Designing a nanobody against an acylphosphatase

The target is acylphosphatase from an Acidobacteriota bacterium.

Target sequence: MVARRFLITGQVQEVGYRFFVLRAAARHQVLGTVTNHPDGSVEVIAEGDRQAMADFKNDLATGPMMAEVTDIDETDIPVTGLFRDFRVDH

Starting nanobody, numbered sequentially along the chain: QVQLVESGGGLVQAGGSLRLSCAASGRTSSILMMGWFRQAPGKERESVAAIFWRSGSAHYADSVKGRFTISRDNSKNTVYLQMNSLKPEDTAVYYCAAVDIGTSKSAPAIVYWGQGTQVTVSS

Backbone model:
């Protein structure tokens, strides 16, 4: 189990990005949250298997058709074990 | 450098309530989240609750969900754990922790810990 914080910048709000992230998390069995930030970025907190996390990150970098991801800032964070699903957080 | 000071522990009868506080001081601008962990005698330390600093979103271990509430006061850099309907199995040393992600893109997060506060629930 590993945990990561991703900060995604680009054209990533109002383009279906958070729903894309929910579906990607389900495919890779990743738990956590996705949140829009007021500055236009998207923040993802994720816990999962190491390989699943790598595959999940690749999906985050792609995004849905209408999105344009220009950067992802990745930080290793401690595993909490407190997430039971993956959800949109406000 | 972040310093965490817990308070509010003590002895209480089953069914009672306690409120723990954790005051953060020092360089707190890059804290991602804060939370509470506990360790009972003969058991491993376990996560109890966490709150994200930006969103205020709270998450709980299943064993405390519905009984404990984590909250924060932004003006005091303080996190609270309201513990209701306490059971003897909640007896533990409770530790506050803060996850600092820093300003460097390549560095892993740093975790700061308080010294702990004892909670004892008698039957």
């Amino acid at each position: 189990m590993v945990a990561r914080r991703f900060l995604i910048t680009g054209q990533v709000q109002e383009v279906g990005y958070r729903f894309f992230v929910l579906r990607a998390a389900a495919r890779h069995q990743v738990l956590g949250t996705v949140t829009n930030h007021p500055d236009g970025s998207v923040e993802v907190i994720a816990e999962g298997d190491r390989q699943a996390m790598a595959d999940f990150k690749n999906d985050l970098a792609t995004g849905p058709m209408m999105a344009e991801v220009t950067d992802i800032d990745e930080t290793d964070i401690p595993v909490t074990g407190l997430f039971r699903d993956f959800r949109v957080d406000h | 450098q972040v310093q965490l000071v817990e308070s509010g522990g003590g002895l209480v009868q089953a069914g009672g309530s306690l409120r723990l506080s954790c005051a953060a001081s020092g360089r707190t601008s890059s804290i991602l989240m804060m939370g509470w962990f506990r360790q009972a005698p003969g058991k491993e330390r376990e996560s109890v609750a966490a709150i994200f600093w930006r969103s205020g979103s709270a998450h709980y271990a299943d064993s405390v969900k519905g009984r404990f509430t984590i909250s924060r006061d932004n003006s005091k850099n303080t996190v609270y754990l309201q513990m209701n309907s306490l059971k003897p199995e909640d007896t533990a040393v409770y530790y506050c922790a803060a996850v600092d992600i820093g300003t460097s893109k390549s560095a892993p997060a740093i975790v700061y810990w308080g010294q702990g506060t004892q909670v004892t629930v008698s039957s």

None of these binders was made or assayed, so all structures and binding effects are computed predictions.

1. The first variant carries S55T in CDR2, where serine hydrogen-bonds to target D89. Predicted binding is stronger, and this variant becomes the incumbent, the best design so far. Threonine trades that bond for contact with target H90. Binder R54 gains hydrogen bonds to target T35 and the N36 backbone, and binder S106 to target D73, so the benefit may be indirect.

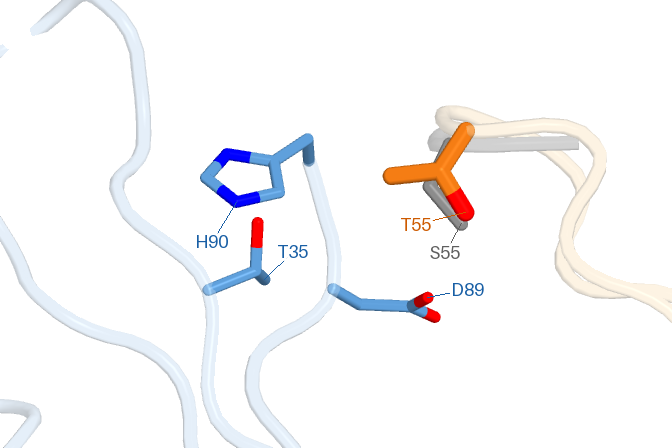
S55T beside target T35, D89 and H90, with the old side chain gray, the new one orange and target residues blue. In every panel, a dashed line is a polar contact in that particular model; the text goes by what most predictions agree on, which may be fewer bonds.

2. K105R+S106G alters CDR3, where lysine forms a salt bridge with target D71 and touches D73, while serine hydrogen-bonds to D73. The pair is predicted to improve binding and joins the incumbent. Arginine keeps lysine's contacts and adds a hydrogen bond to the target I72 backbone. Glycine only grazes the target, and binder R54 loses its bond to target N36. Arginine's reach or glycine's flexibility could be responsible.

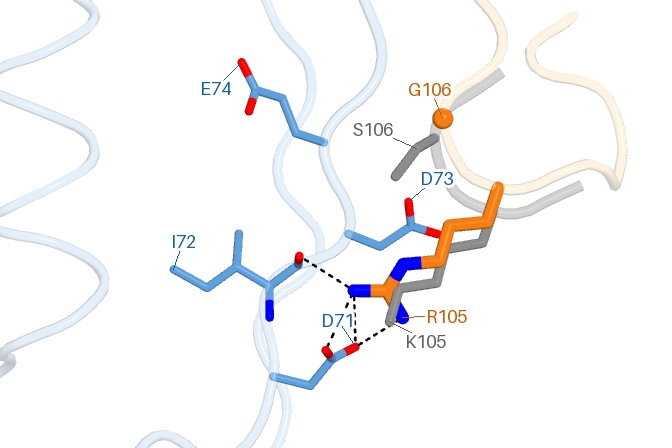
K105R+S106G with target D71, I72, D73 and E74.

3. V111M replaces a CDR3 valine resting against target P78. Predicted binding is essentially unchanged, and the incumbent stays. Methionine meets the same proline, its extra length apparently adding nothing.

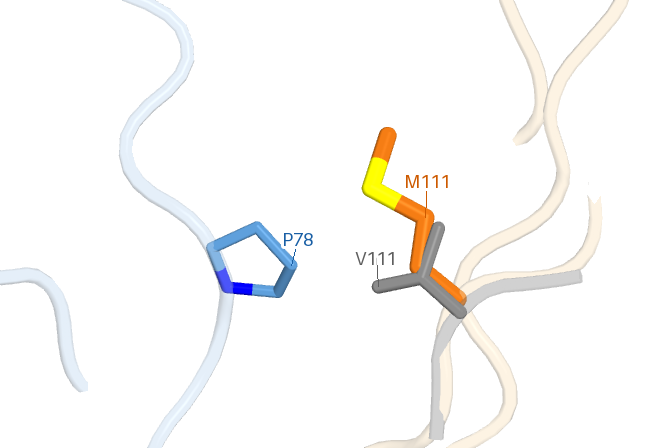
V111M with target P78.

4. L32N+I101F changes a CDR1 leucine lying against target R5, I45 and I77, and a CDR3 isoleucine touching target R5 and T75. The result is a large predicted loss. Asparagine makes no lasting contact, while phenylalanine leaves T75 for leucine's former partners. Either the polar replacement or the bulky ring may spoil the fit on this greasy patch.

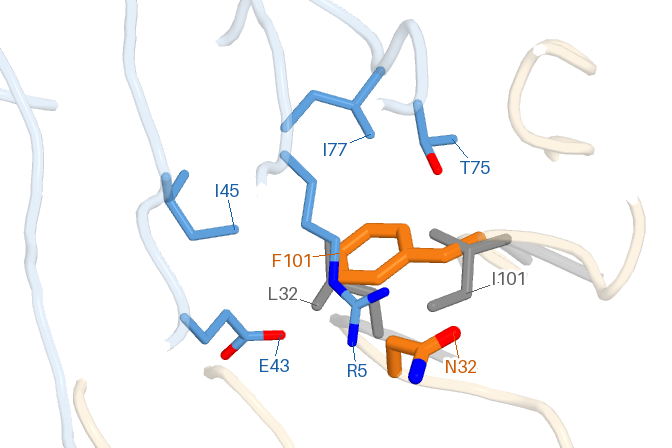
L32N+I101F with target R5, E43, I45, T75 and I77.

5. In R54S+I101D, the CDR2 arginine being replaced touches and hydrogen-bonds to target H37, and the isoleucine contacts target R5 and T75. This variant is predicted to bind far worse. Serine keeps H37 and also bonds to target E43. Aspartate bonds to T75 but sits near the negatively charged target D73, and binder L32 loses target I45 and I77. Repulsion and poorer packing are plausible causes, though neither mutation is isolated.

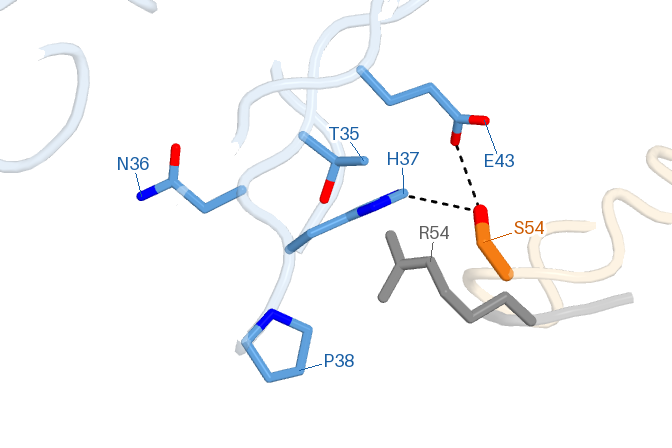
R54S with target T35, N36, H37, P38 and E43.

6. I101V+V111F shortens the CDR3 side chain touching target R5 and T75 and enlarges the one on target P78. The predicted effect is strongly negative. Valine retains only R5, while phenylalanine still meets P78. These modest contact changes do not explain so large a drop.

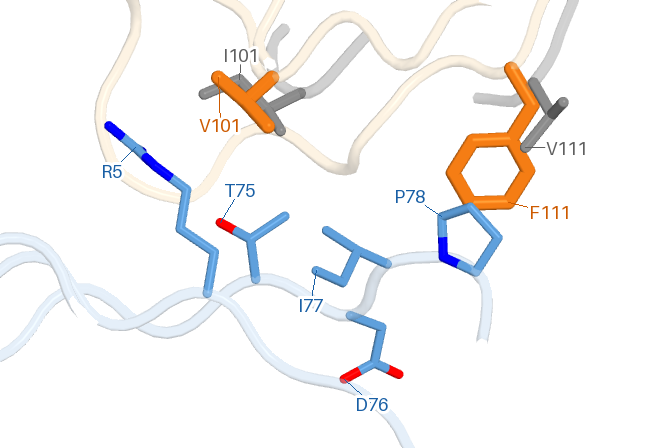
I101V+V111F with target R5, T75, D76, I77 and P78.

7. R105M removes the arginine that pairs with target D71, bonds to the I72 backbone and touches D73. It is predicted to impair binding. Methionine keeps only the D73 contact, and binder L32 slips off target R5. This acidic stretch probably needs a positive partner.

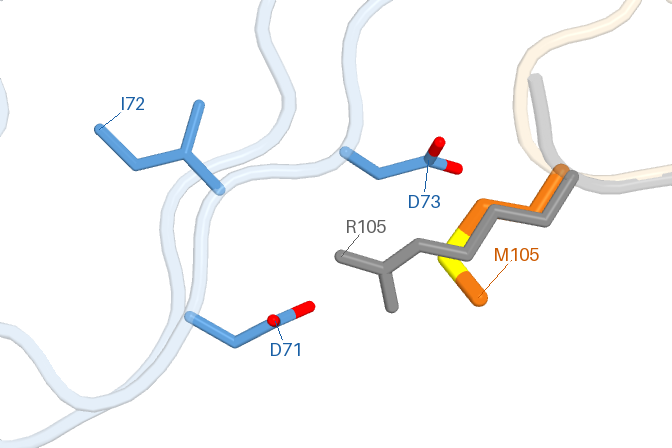
R105M with target D71, I72 and D73.

8. I101V now appears alone, trimming the isoleucine beside target R5 and T75. The predicted effect is neutral, so the incumbent stands. Valine holds both contacts, and binder R54 regains its bond to target N36. The loss in variant 6 therefore seems to come from V111F or from the combination.

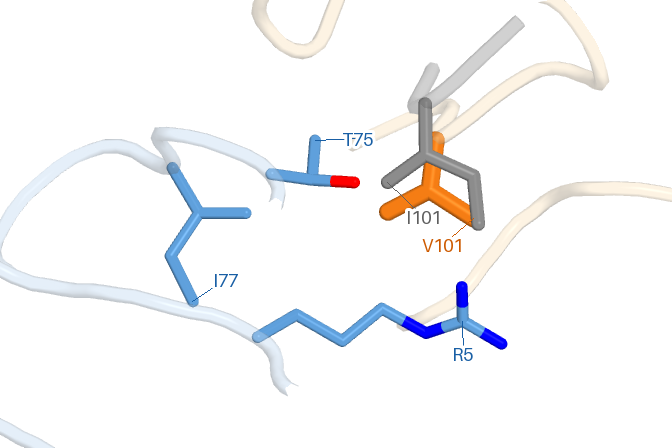
I101V with target R5, T75 and I77.

9. A109N changes a CDR3 alanine that nestles against target I77 and shares a backbone-to-backbone hydrogen bond with target D76. Predicted binding is much weaker. Asparagine still bonds to the D76 backbone, but the main-chain pairing and I77 contact disappear, and binder I101 loses target T75. A small side chain probably lets the two backbones approach closely.

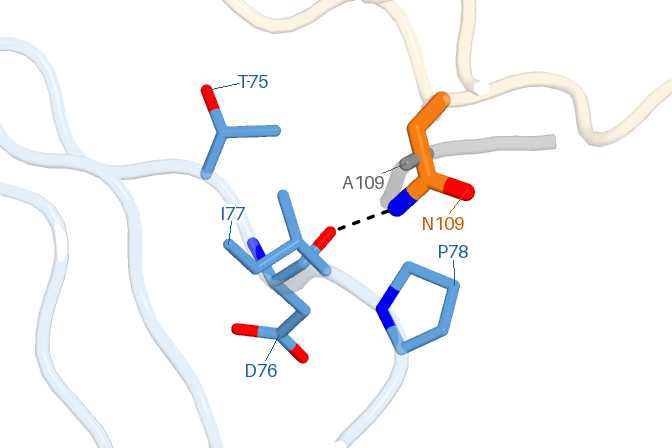
A109N with target T75, D76, I77 and P78.

10. T55N+R105K replaces a threonine that now only brushes target T35 and D89, and the arginine engaging target D71, I72 and D73. The variant is predicted to bind about as well as the incumbent, which remains. Asparagine hydrogen-bonds to target D89 and the H90 backbone, while lysine keeps the salt bridge but loses I72. Either positive residue seems workable at 105, although the two mutations could offset each other.

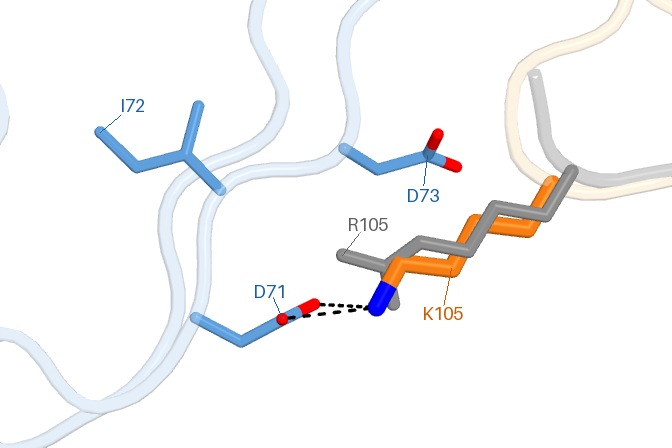
R105K with target D71, I72 and D73.

11. F52L exchanges a CDR2 phenylalanine that contacts target I45 and F83. This brings a predicted gain, and the variant becomes the incumbent. Leucine keeps I45 and swaps F83 for target T33. Binder M33 now reaches target I45, and binder T55 touches target D89, suggesting that a smaller hydrophobic residue lets its neighbors settle closer.

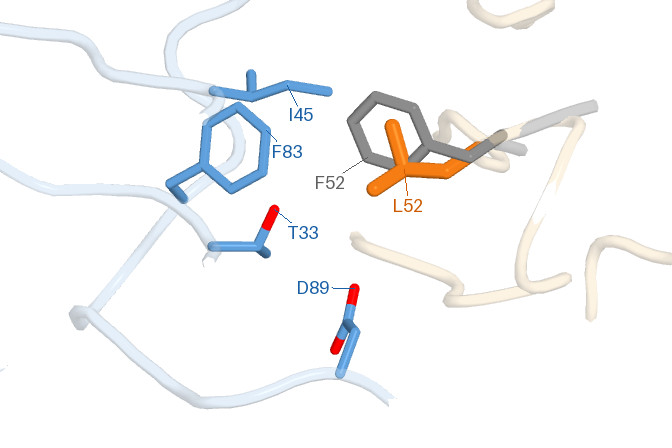
F52L with target T33, I45, F83 and D89.

12. H59N replaces a CDR2 histidine that leans on target L82 and F83 and hydrogen-bonds to R87. Predicted binding hardly moves, and histidine is kept. Asparagine reproduces these contacts, so the ring appears dispensable.

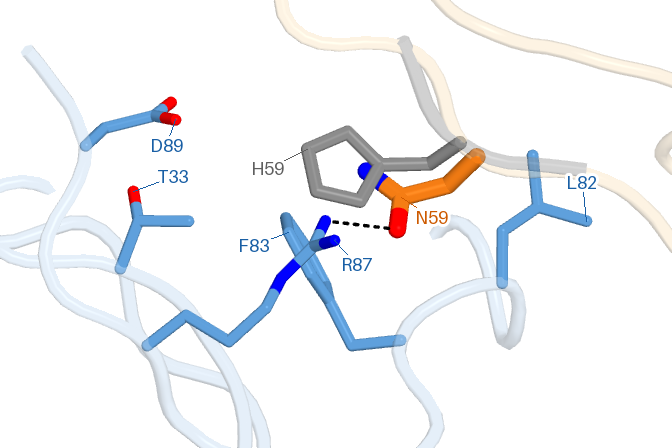
H59N with target T33, L82, F83, R87 and D89.

13. V111N puts a polar residue in place of the CDR3 valine on target P78. There is no clear predicted gain or loss, and valine stays. Asparagine still touches P78, though binder M33 loses target I45. Position 111 seems to accept moderately sized side chains of either polarity.

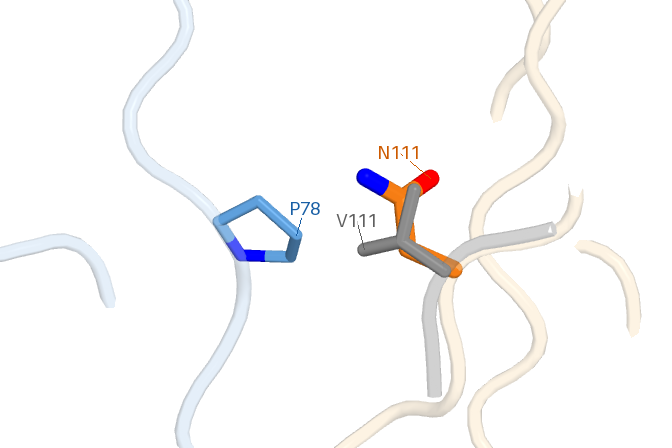
V111N with target P78.

14. S57Y replaces a CDR2 serine that hydrogen-bonds to target D89. The predicted effect is negative. Tyrosine spreads over target T33, R87 and D89 and bonds to R87, but these contacts apparently cannot compensate for the lost bond to aspartate.

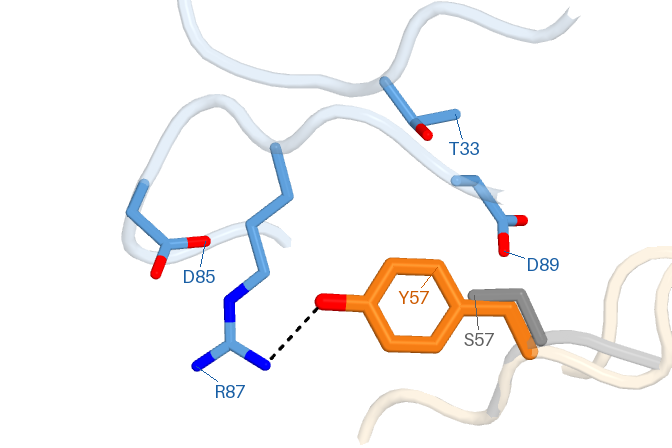
S57Y with target T33, D85, R87 and D89.

15. L32P+P108A changes the CDR1 leucine on target R5, I45 and I77, along with a CDR3 proline that skims target T75 and D76. Predicted binding is weaker. The new proline merely grazes target E43, alanine remains peripheral, and binder M33 loses target I45. As in variant 4, lost leucine packing is a likely cause, but the accompanying mutation may contribute.

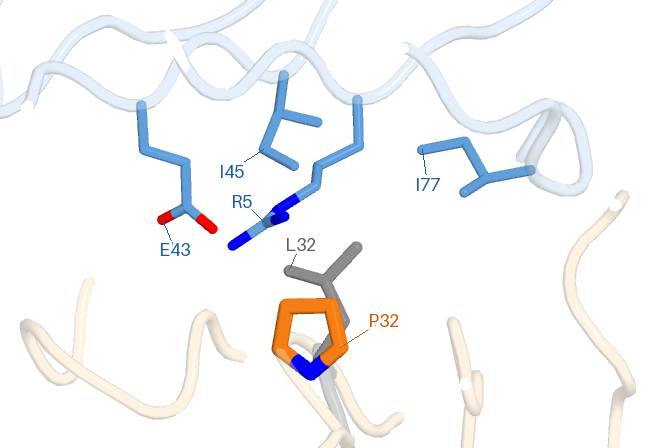
L32P with target R5, E43, I45 and I77.

16. S57L substitutes leucine for the CDR2 serine bonded to target D89. This variant is predicted to bind worse. Leucine touches D89 but cannot hydrogen-bond through its side chain. Together with S57Y, this suggests that the carboxylate prefers a small polar partner.

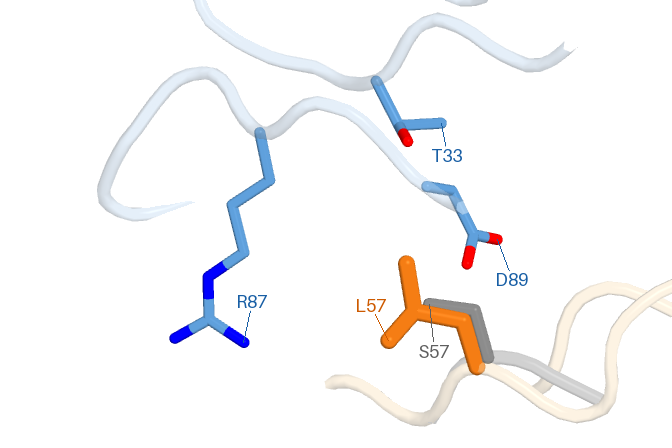
S57L with target T33, R87 and D89.

The best design overall is variant 11, carrying F52L+S55T+K105R+S106G. It is predicted to bind far better than the starting nanobody, with a confidently modelled interface.

Final sequence: QVQLVESGGGLVQAGGSLRLSCAASGRTSSILMMGWFRQAPGKERESVAAILWRTGSAHYADSVKGRFTISRDNSKNTVYLQMNSLKPEDTAVYYCAAVDIGTSRGAPAIVYWGQGTQVTVSS

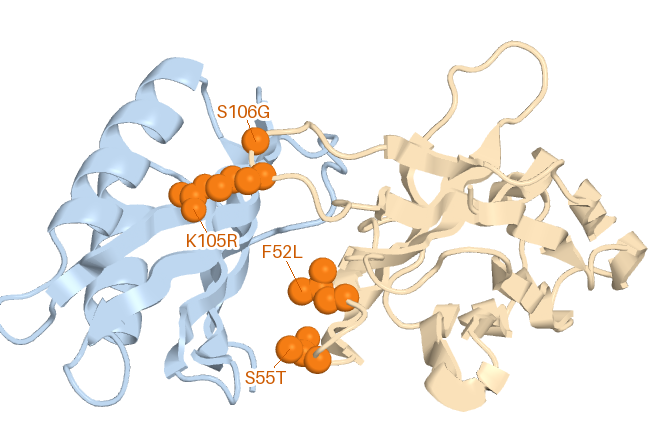
The final complex, with the target pale blue, the binder pale orange and side chains that differ from the start as orange spheres.

Against this target, the predictions favor aliphatic side chains around target R5, I45 and I77: leucine at binder positions 32 and 52, and isoleucine or valine at 101. They favor alanine at 109 for backbone pairing with target D76, a positive charge at 105 for target D71, and serine at 57 for target D89. Threonine is preferred to serine at 55, while positions 59 and 111 allow some latitude. Binder S47 and D62, which engage target T80 and R84 from the framework, were never varied.

The predictions argue against larger side chains at 57 or 109 and against losing the charge at 105. On the less certain evidence of paired mutations, they also disfavor replacing L32, placing aspartate at 101, or introducing phenylalanine at 101 or 111.